The target was a sulfurtransferase.

Target sequence: MALEVNGKTIETDDHGNLADPHTWDQDVAMAIAAADDTMGELTQEHFDVLKYLREEFFNNNGNQPMERQINKDMGKIWGKKISSKDLYNLFPGAPSKQGNRIAGLPYVNRKGGY

Starting binder sequence: HFYSFYLNKGLKKLFKKKKGGGKLTEKEEELRRKKFRLFIRMVIIVKKILKKWVKANGGSKAAKRIAKMRFATIMRIVIYIIQRMN

Co-folded model of the target and the binder:
Amino acid sequence: MALEVNGKTIETDDHGNLADPHTWDQDVAMAIAAADDTMGELTQEHFDVLKYLREEFFNNNGNQPMERQINKDMGKIWGKKISSKDLYNLFPGAPSKQGNRIAGLPYVNRKGGY
Amino acid sequence: HFYSFYLNKGLKKLFKKKKGGGKLTEKEEELRRKKFRLFIRMVIIVKKILKKWVKANGGSKAAKRIAKMRFATIMRIVIYIIQRMN
Repeated sequence: MALEVNGKTIETDDHGNLADPHTWDQDVAMAIAAADDTMGELTQEHFDVLKYLREEFFNNNGNQPMERQINKDMGKIWGKKISSKDLYNLFPGAPSKQGNRIAGLPYVNRKGGY
Repeated sequence: HFYSFYLNKGLKKLFKKKKGGGKLTEKEEELRRKKFRLFIRMVIIVKKILKKWVKANGGSKAAKRIAKMRFATIMRIVIYIIQRMN
């Protein structure tokens, strides 16, 4: 499967995740989200989470955090307590799987990991 | 209104450099990104309008065709609309 953004063809795997995370930019993120029926327009809060997920992947040995860890770390980043509902409002298709896909990261293929 | 914003003819020239040969200045890249964000808003709006229409006209042959429309086709429709506005 391929996605076309700004005249570039972006390759995706069978799950719709980017084949190469380095082809990602904010335009690609917006296009992926626009193609997803459960998503709306990406806000700064969305991009804050996407940036966090990409930093965890590239700077922490390929780590793709579970929902509990995402909630904790985003709470620290935003300086406030946040709920699971807050994350699901941003990523209705589950914060870990949907967040990583929109962040241009590999498919989250772990049992019981949201 | 969003439509009037993206009709600025000066913005059209920036798409000519999509092939990756030339580098855009920082200001030109900001303008390109703003235009792309507006384009994405239009795509989202068109998707919503089409979905509402399909729900209101469910069962018709046209509604079934539109419901199966691929995202790439919707993007091409929005691109076509933008090009005709110039």

All structures and binding effects described here were computed, and none was measured.

The first design changed the binder by R32->D + R33->G + R37->F, and its predicted affinity was lower than that of the start. On the binder's second helix, R32 and R33 had formed salt bridges with target D27, while R37 had rested against target M30. The new design could not be placed reliably on the target. Removing positive charge and adding an acid near D27 probably hurt, although the changes were not tested separately.

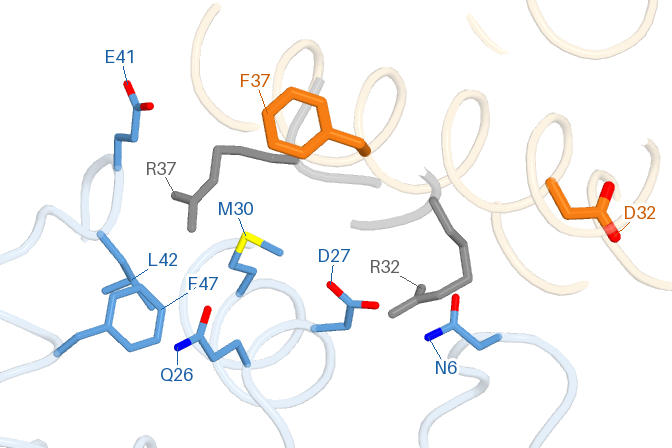
Binder changes R37->F and R32->D are shown near target D27 and M30, with old side chains in gray, new ones in orange and target residues in blue. Each close-up shows one of several predicted models, with close polar atoms joined by dashes; the discussion ignores those that don't recur across predictions.

R33->K left predicted binding about the same, so the starting binder remained the current lead. Lysine kept the charge but only grazed target N6 and D27, where arginine had made a salt bridge. The binder shifted, losing the salt bridges from its R32 to target D27 and its K47 to target D37. New contacts from its first helix, through Y3, L7 and L11, may have compensated.

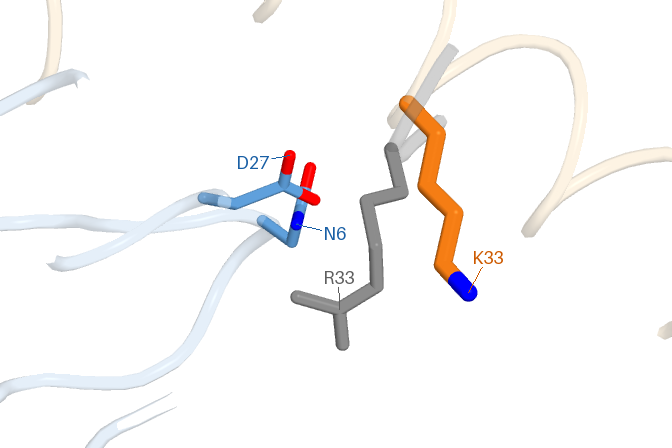
R33->K is shown with target N6 and D27, with the old binder laid onto the new pose.

V43->F came out ahead in the prediction and became the current lead. Valine at this second-helix position had made no consistent contact, whereas the larger phenylalanine reached target A34. Alanine's small side chain plausibly left room for a ring to lie against the target helix. The binder also moved, bringing its Y3 against target D37 and its L7 against target A31 and A34, while giving up the salt bridges of its R32 and K47.

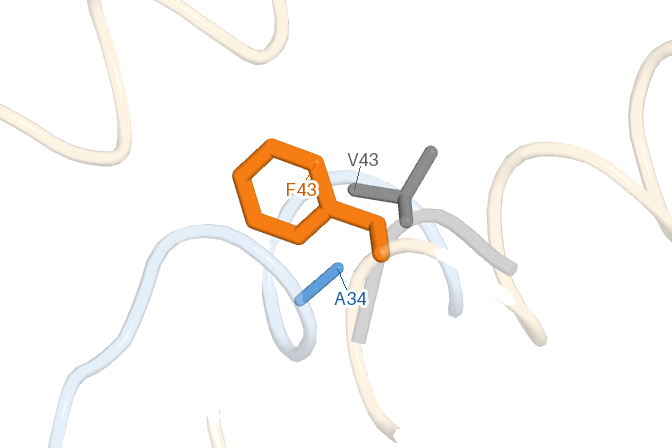
V43->F is shown beside target A34.

With I44->V, predicted affinity was higher, and this change was also carried forward. Both side chains lay against target A34 and E41 from the second helix, and elsewhere binder K12 lost contact with target E4. Valine is one carbon smaller and may have fitted more easily, but the contacts did not explain the gain.

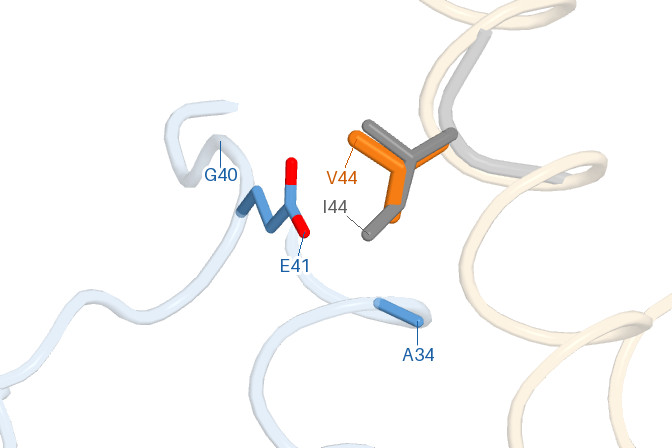
I44->V is shown with target A34, G40 and E41.

Y3->R + R33->E + F43->R made predicted binding much weaker. In the current lead, binder Y3 had leaned on target A35 and D37, binder R33 on target N6, and binder F43 on target A34. No dependable binding arrangement emerged afterward. Charged arginines were probably poor substitutes for aromatic rings over these alanines, and the glutamate may have been unwelcome near an acidic surface.

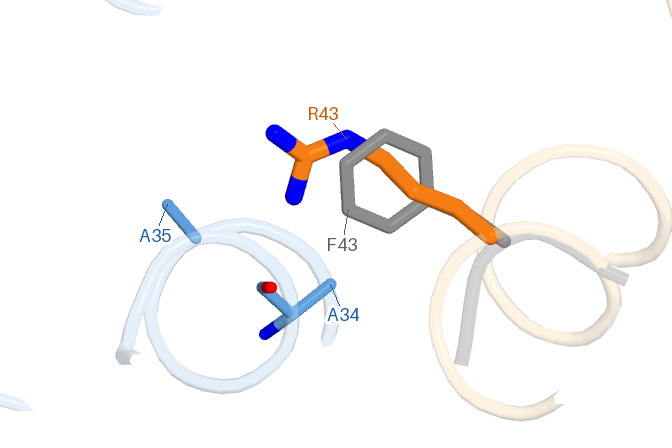
F43->R is shown with target A34 and A35, with the variant laid onto the earlier design's pose.

Y3->E + S4->M + F36->N came out behind in the prediction. Glutamate replaced the tyrosine's packing with a negative charge close to target D37. Binder F36 had spanned target V5, N6, D27 and A31, but asparagine reached only N6, hydrogen bonding to its backbone. Methionine settled against target L3 and A35, where serine had made little contact. Repulsion and lost nonpolar coverage plausibly outweighed that addition.

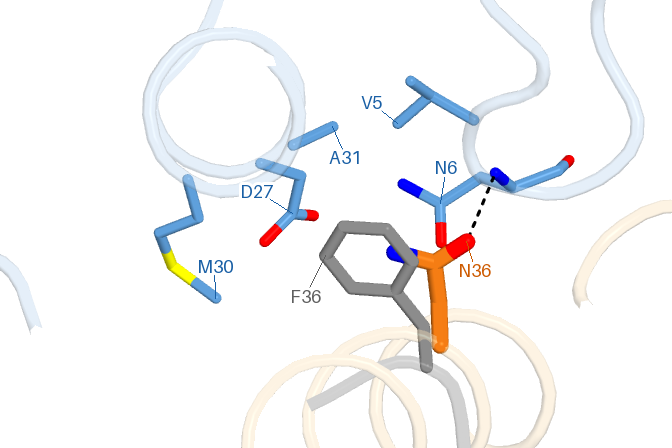
F36->N is shown among target V5, N6, D27, M30 and A31.

For F36->Y + R37->E + K51->D, predicted affinity was far lower. In the current lead, binder R37 formed a salt bridge with target D27, and binder K51 donated a hydrogen bond to the backbone of target D37. The new design had no trustworthy placement. Both charge reversals would have set acid against acid, a likely cause, and any cost of the added hydroxyl at binder position 36 could not be separated out.

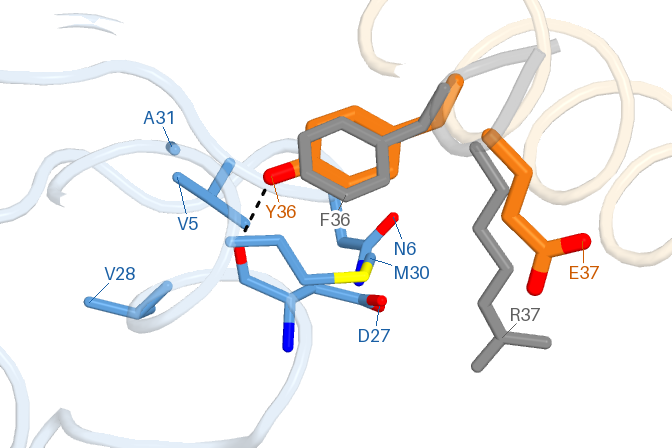
F36->Y and R37->E are shown with target residues including V5, N6, D27 and A31.

N8->V + F15->T + R32->L fell far behind in the prediction. Binder F15 and R32 had both pressed against target N6, with R32 also hydrogen bonding to its backbone. Their replacements only brushed this target loop, at G7 and N6 respectively, and valine lost the asparagine's faint contact with target A2 and L3. The binder shifted, taking its L7 off target A31 and A35, which suggested that the loop contacts had helped position it.

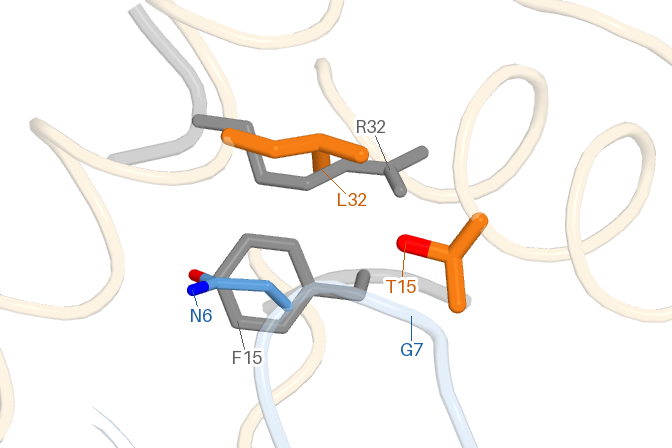
R32->L and F15->T are shown beside target N6 and G7.

L7->M alone gave much weaker predicted binding. Leucine on the first helix had covered target A31 and A35, whereas methionine merely skimmed target A2 and E4. The binder took up a different position, with its F2 against target G16 and R101. In this sequence, the flexible methionine may have held the original arrangement less well than the branched leucine.

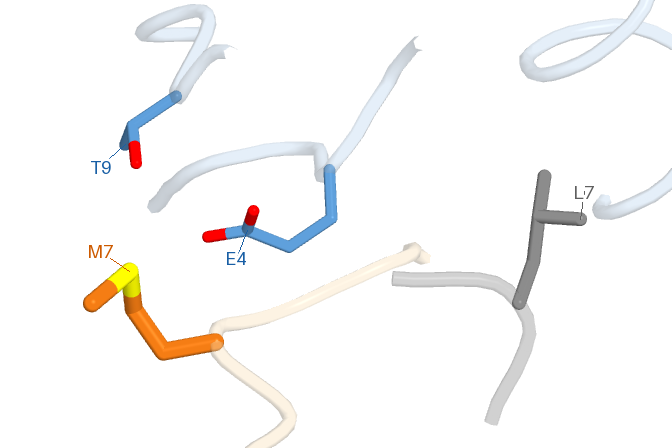
L7->M is shown with target E4 and T9, with the old binder laid onto the new pose.

Predicted affinity for L7->N + L11->Y + F36->T was far lower. Asparagine kept none of the leucine's contact with target A31 and A35, and tyrosine scarcely reached target E4, where binder L11 had rested. Threonine hydrogen bonded to target N6 but lacked the phenylalanine's broad coverage. The binder moved, and its I40 left target A34. A polar contact seemed a poor trade for so much nonpolar packing.

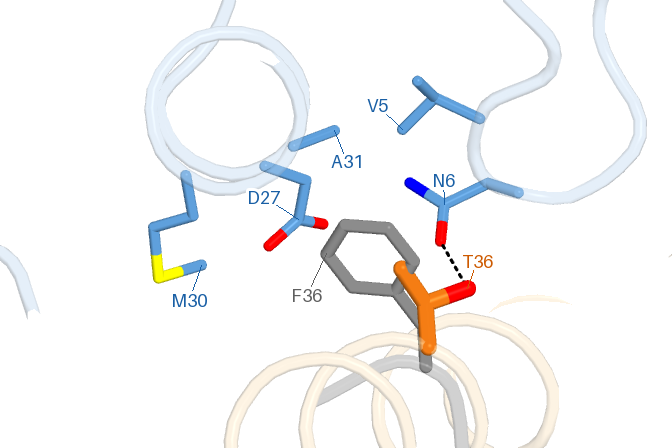
F36->T is shown among target V5, N6, D27, M30 and A31.

R32->A + F43->S + K51->Y came out far behind in the prediction. The changes removed the side chains that had hydrogen bonded to the target backbone at N6 and D37, along with the ring over target A34. The resulting placement was too uncertain to read contacts from. Support had probably been weakened all along the second helix, though no single change could be blamed.

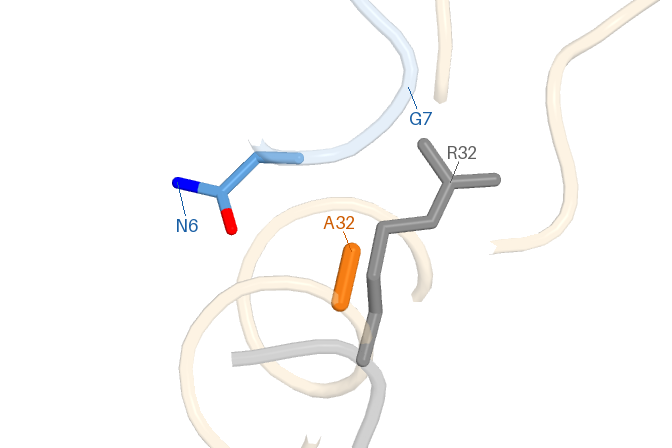
R32->A is shown beside target N6 and G7.

S4->A + L7->M + R32->Q left predicted affinity essentially unchanged and was not kept. Alanine, like serine, lightly touched target A35, and glutamine hydrogen bonded to the backbone of target G7 instead of N6. This time methionine stayed on target A31 and A35 and also reached A34. Its effect therefore appeared to depend on one or both accompanying changes.

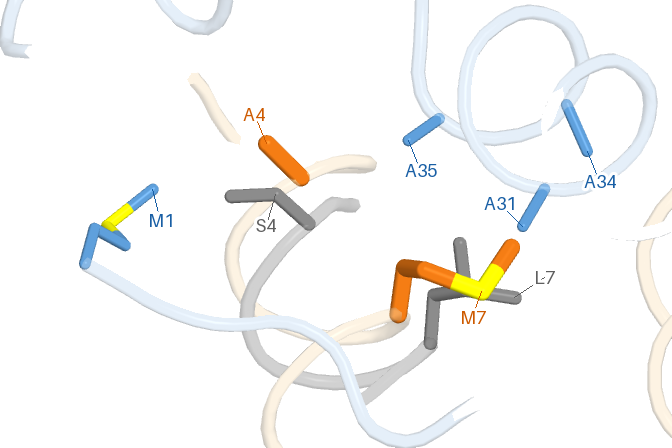
L7->M and S4->A are shown with target M1, A31, A34 and A35.

With S4->A + F15->N + K68->R, predicted binding was stronger, and the design became the current lead. On the first helix, F15 had lain against target N6. Asparagine instead contacted target E4 and hydrogen bonded to the backbone of E4 and G7. An amide suits exposed backbone because it can both donate and accept hydrogen bonds. This was the likeliest source of the gain, though it was not isolated: binder position 4 still only grazed target A35, and position 68, on the third helix, made no lasting contact before or after.

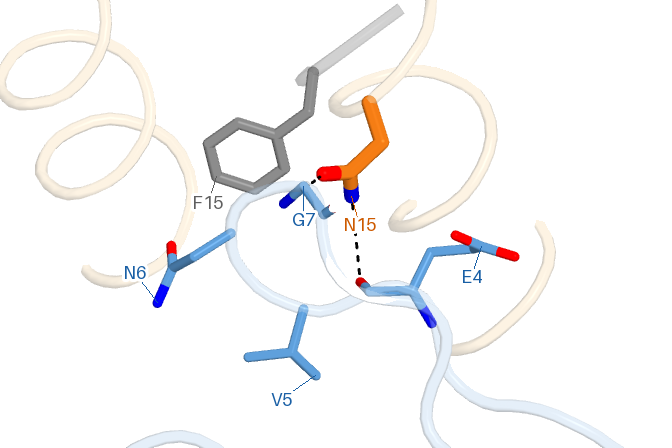
F15->N is shown with target E4, V5, N6 and G7.

L7->A came out about level in the prediction and was not carried forward. Alanine kept the contact with target A35 but no longer reached A31. Meanwhile, binder A4 formed a backbone-to-backbone hydrogen bond with target A35, and binder F36 gained contact with target N6, perhaps offsetting the loss.

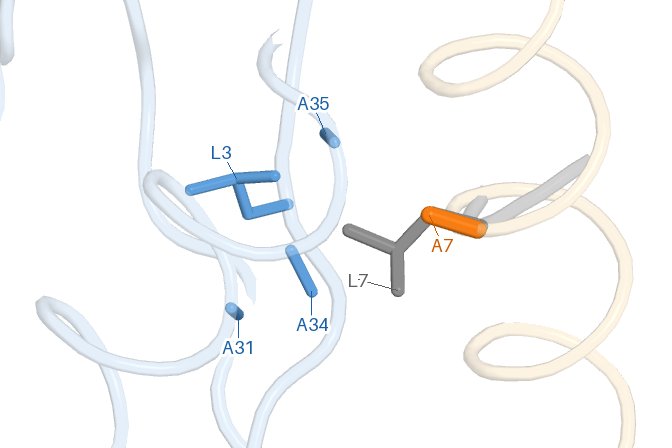
L7->A is shown with target L3, A31, A34 and A35.

R37->H made little difference to predicted affinity, so arginine stayed. Histidine replaced the salt bridge to target D27 with a hydrogen bond and close packing, while binder I40 lost contact with target M30. A polar partner for D27 apparently sufficed here, even one that is usually uncharged.

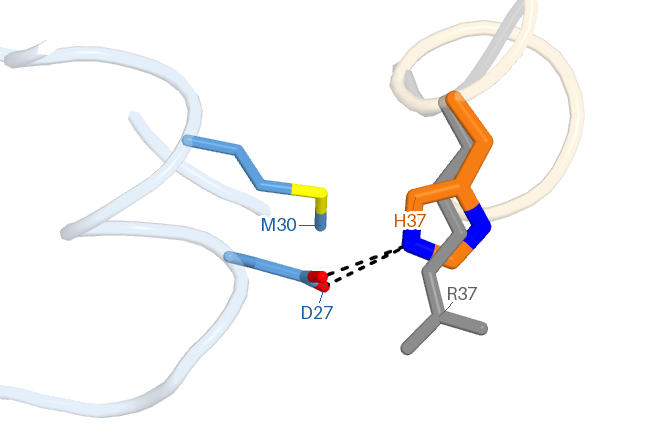
R37->H is shown beside target D27 and M30.

After T73->I, predicted binding was about the same, and the current lead stood. Neither side chain at this third-helix position engaged the target consistently. Binder R33 lost its contact with target N6 at no evident cost.

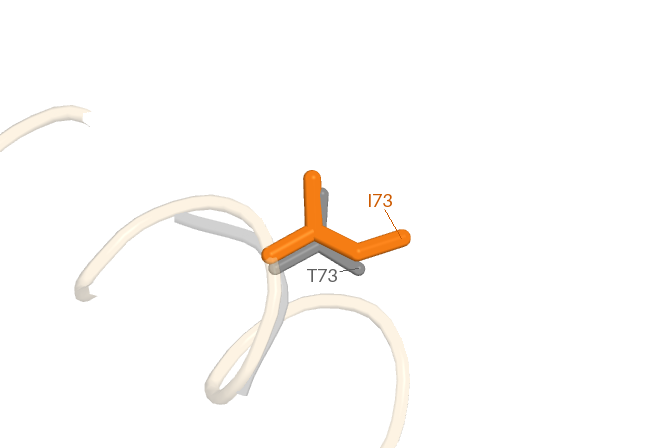
T73->I is shown with no target residue near enough to be drawn.

The best design overall carried S4->A + F15->N + V43->F + I44->V + K68->R. It came out far ahead of the starting binder in the prediction, and its interface was modelled with confidence.

Final binder sequence: HFYAFYLNKGLKKLNKKKKGGGKLTEKEEELRRKKFRLFIRMFVIVKKILKKWVKANGGSKAAKRIARMRFATIMRIVIYIIQRMN

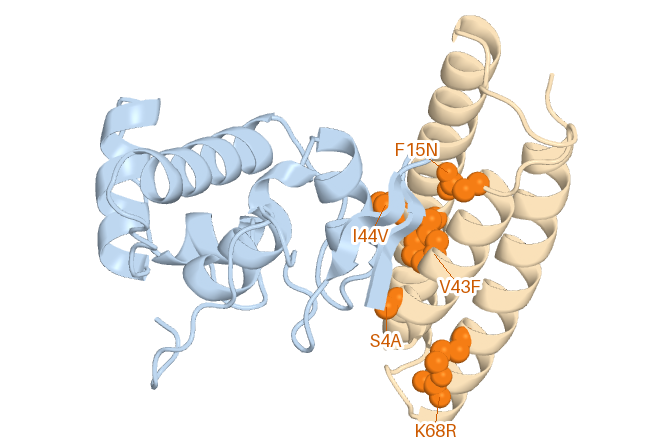
The whole final complex is shown with the target in pale blue, the binder in pale orange and the side chains that differ from the start as orange spheres.

The predictions favored nonpolar coverage of the target helix bearing M30, A31, A34 and A35, supplied by binder Y3, L7, F36, I40, F43 and V44. The clearest evidence, from single changes, supported phenylalanine over valine at 43 and valine over isoleucine at 44. Binder position 7 accepted alanine or methionine in designs that also had A4, but methionine alone was costly.

Around that patch, the predictions favored polar side chains able to bond to the target backbone: binder N15 at target E4 and G7, binder K47 at target A34, D36 and M39, and binder K51 at target D37. Arginine or histidine at binder position 37 suited target D27, and arginine or glutamine at binder position 32 suited the target loop at N6 and G7. The things to avoid, inferred from combined changes, were acidic side chains facing target D27 or D37 and polar or charged replacements for the rings of binder Y3, F36 and F43.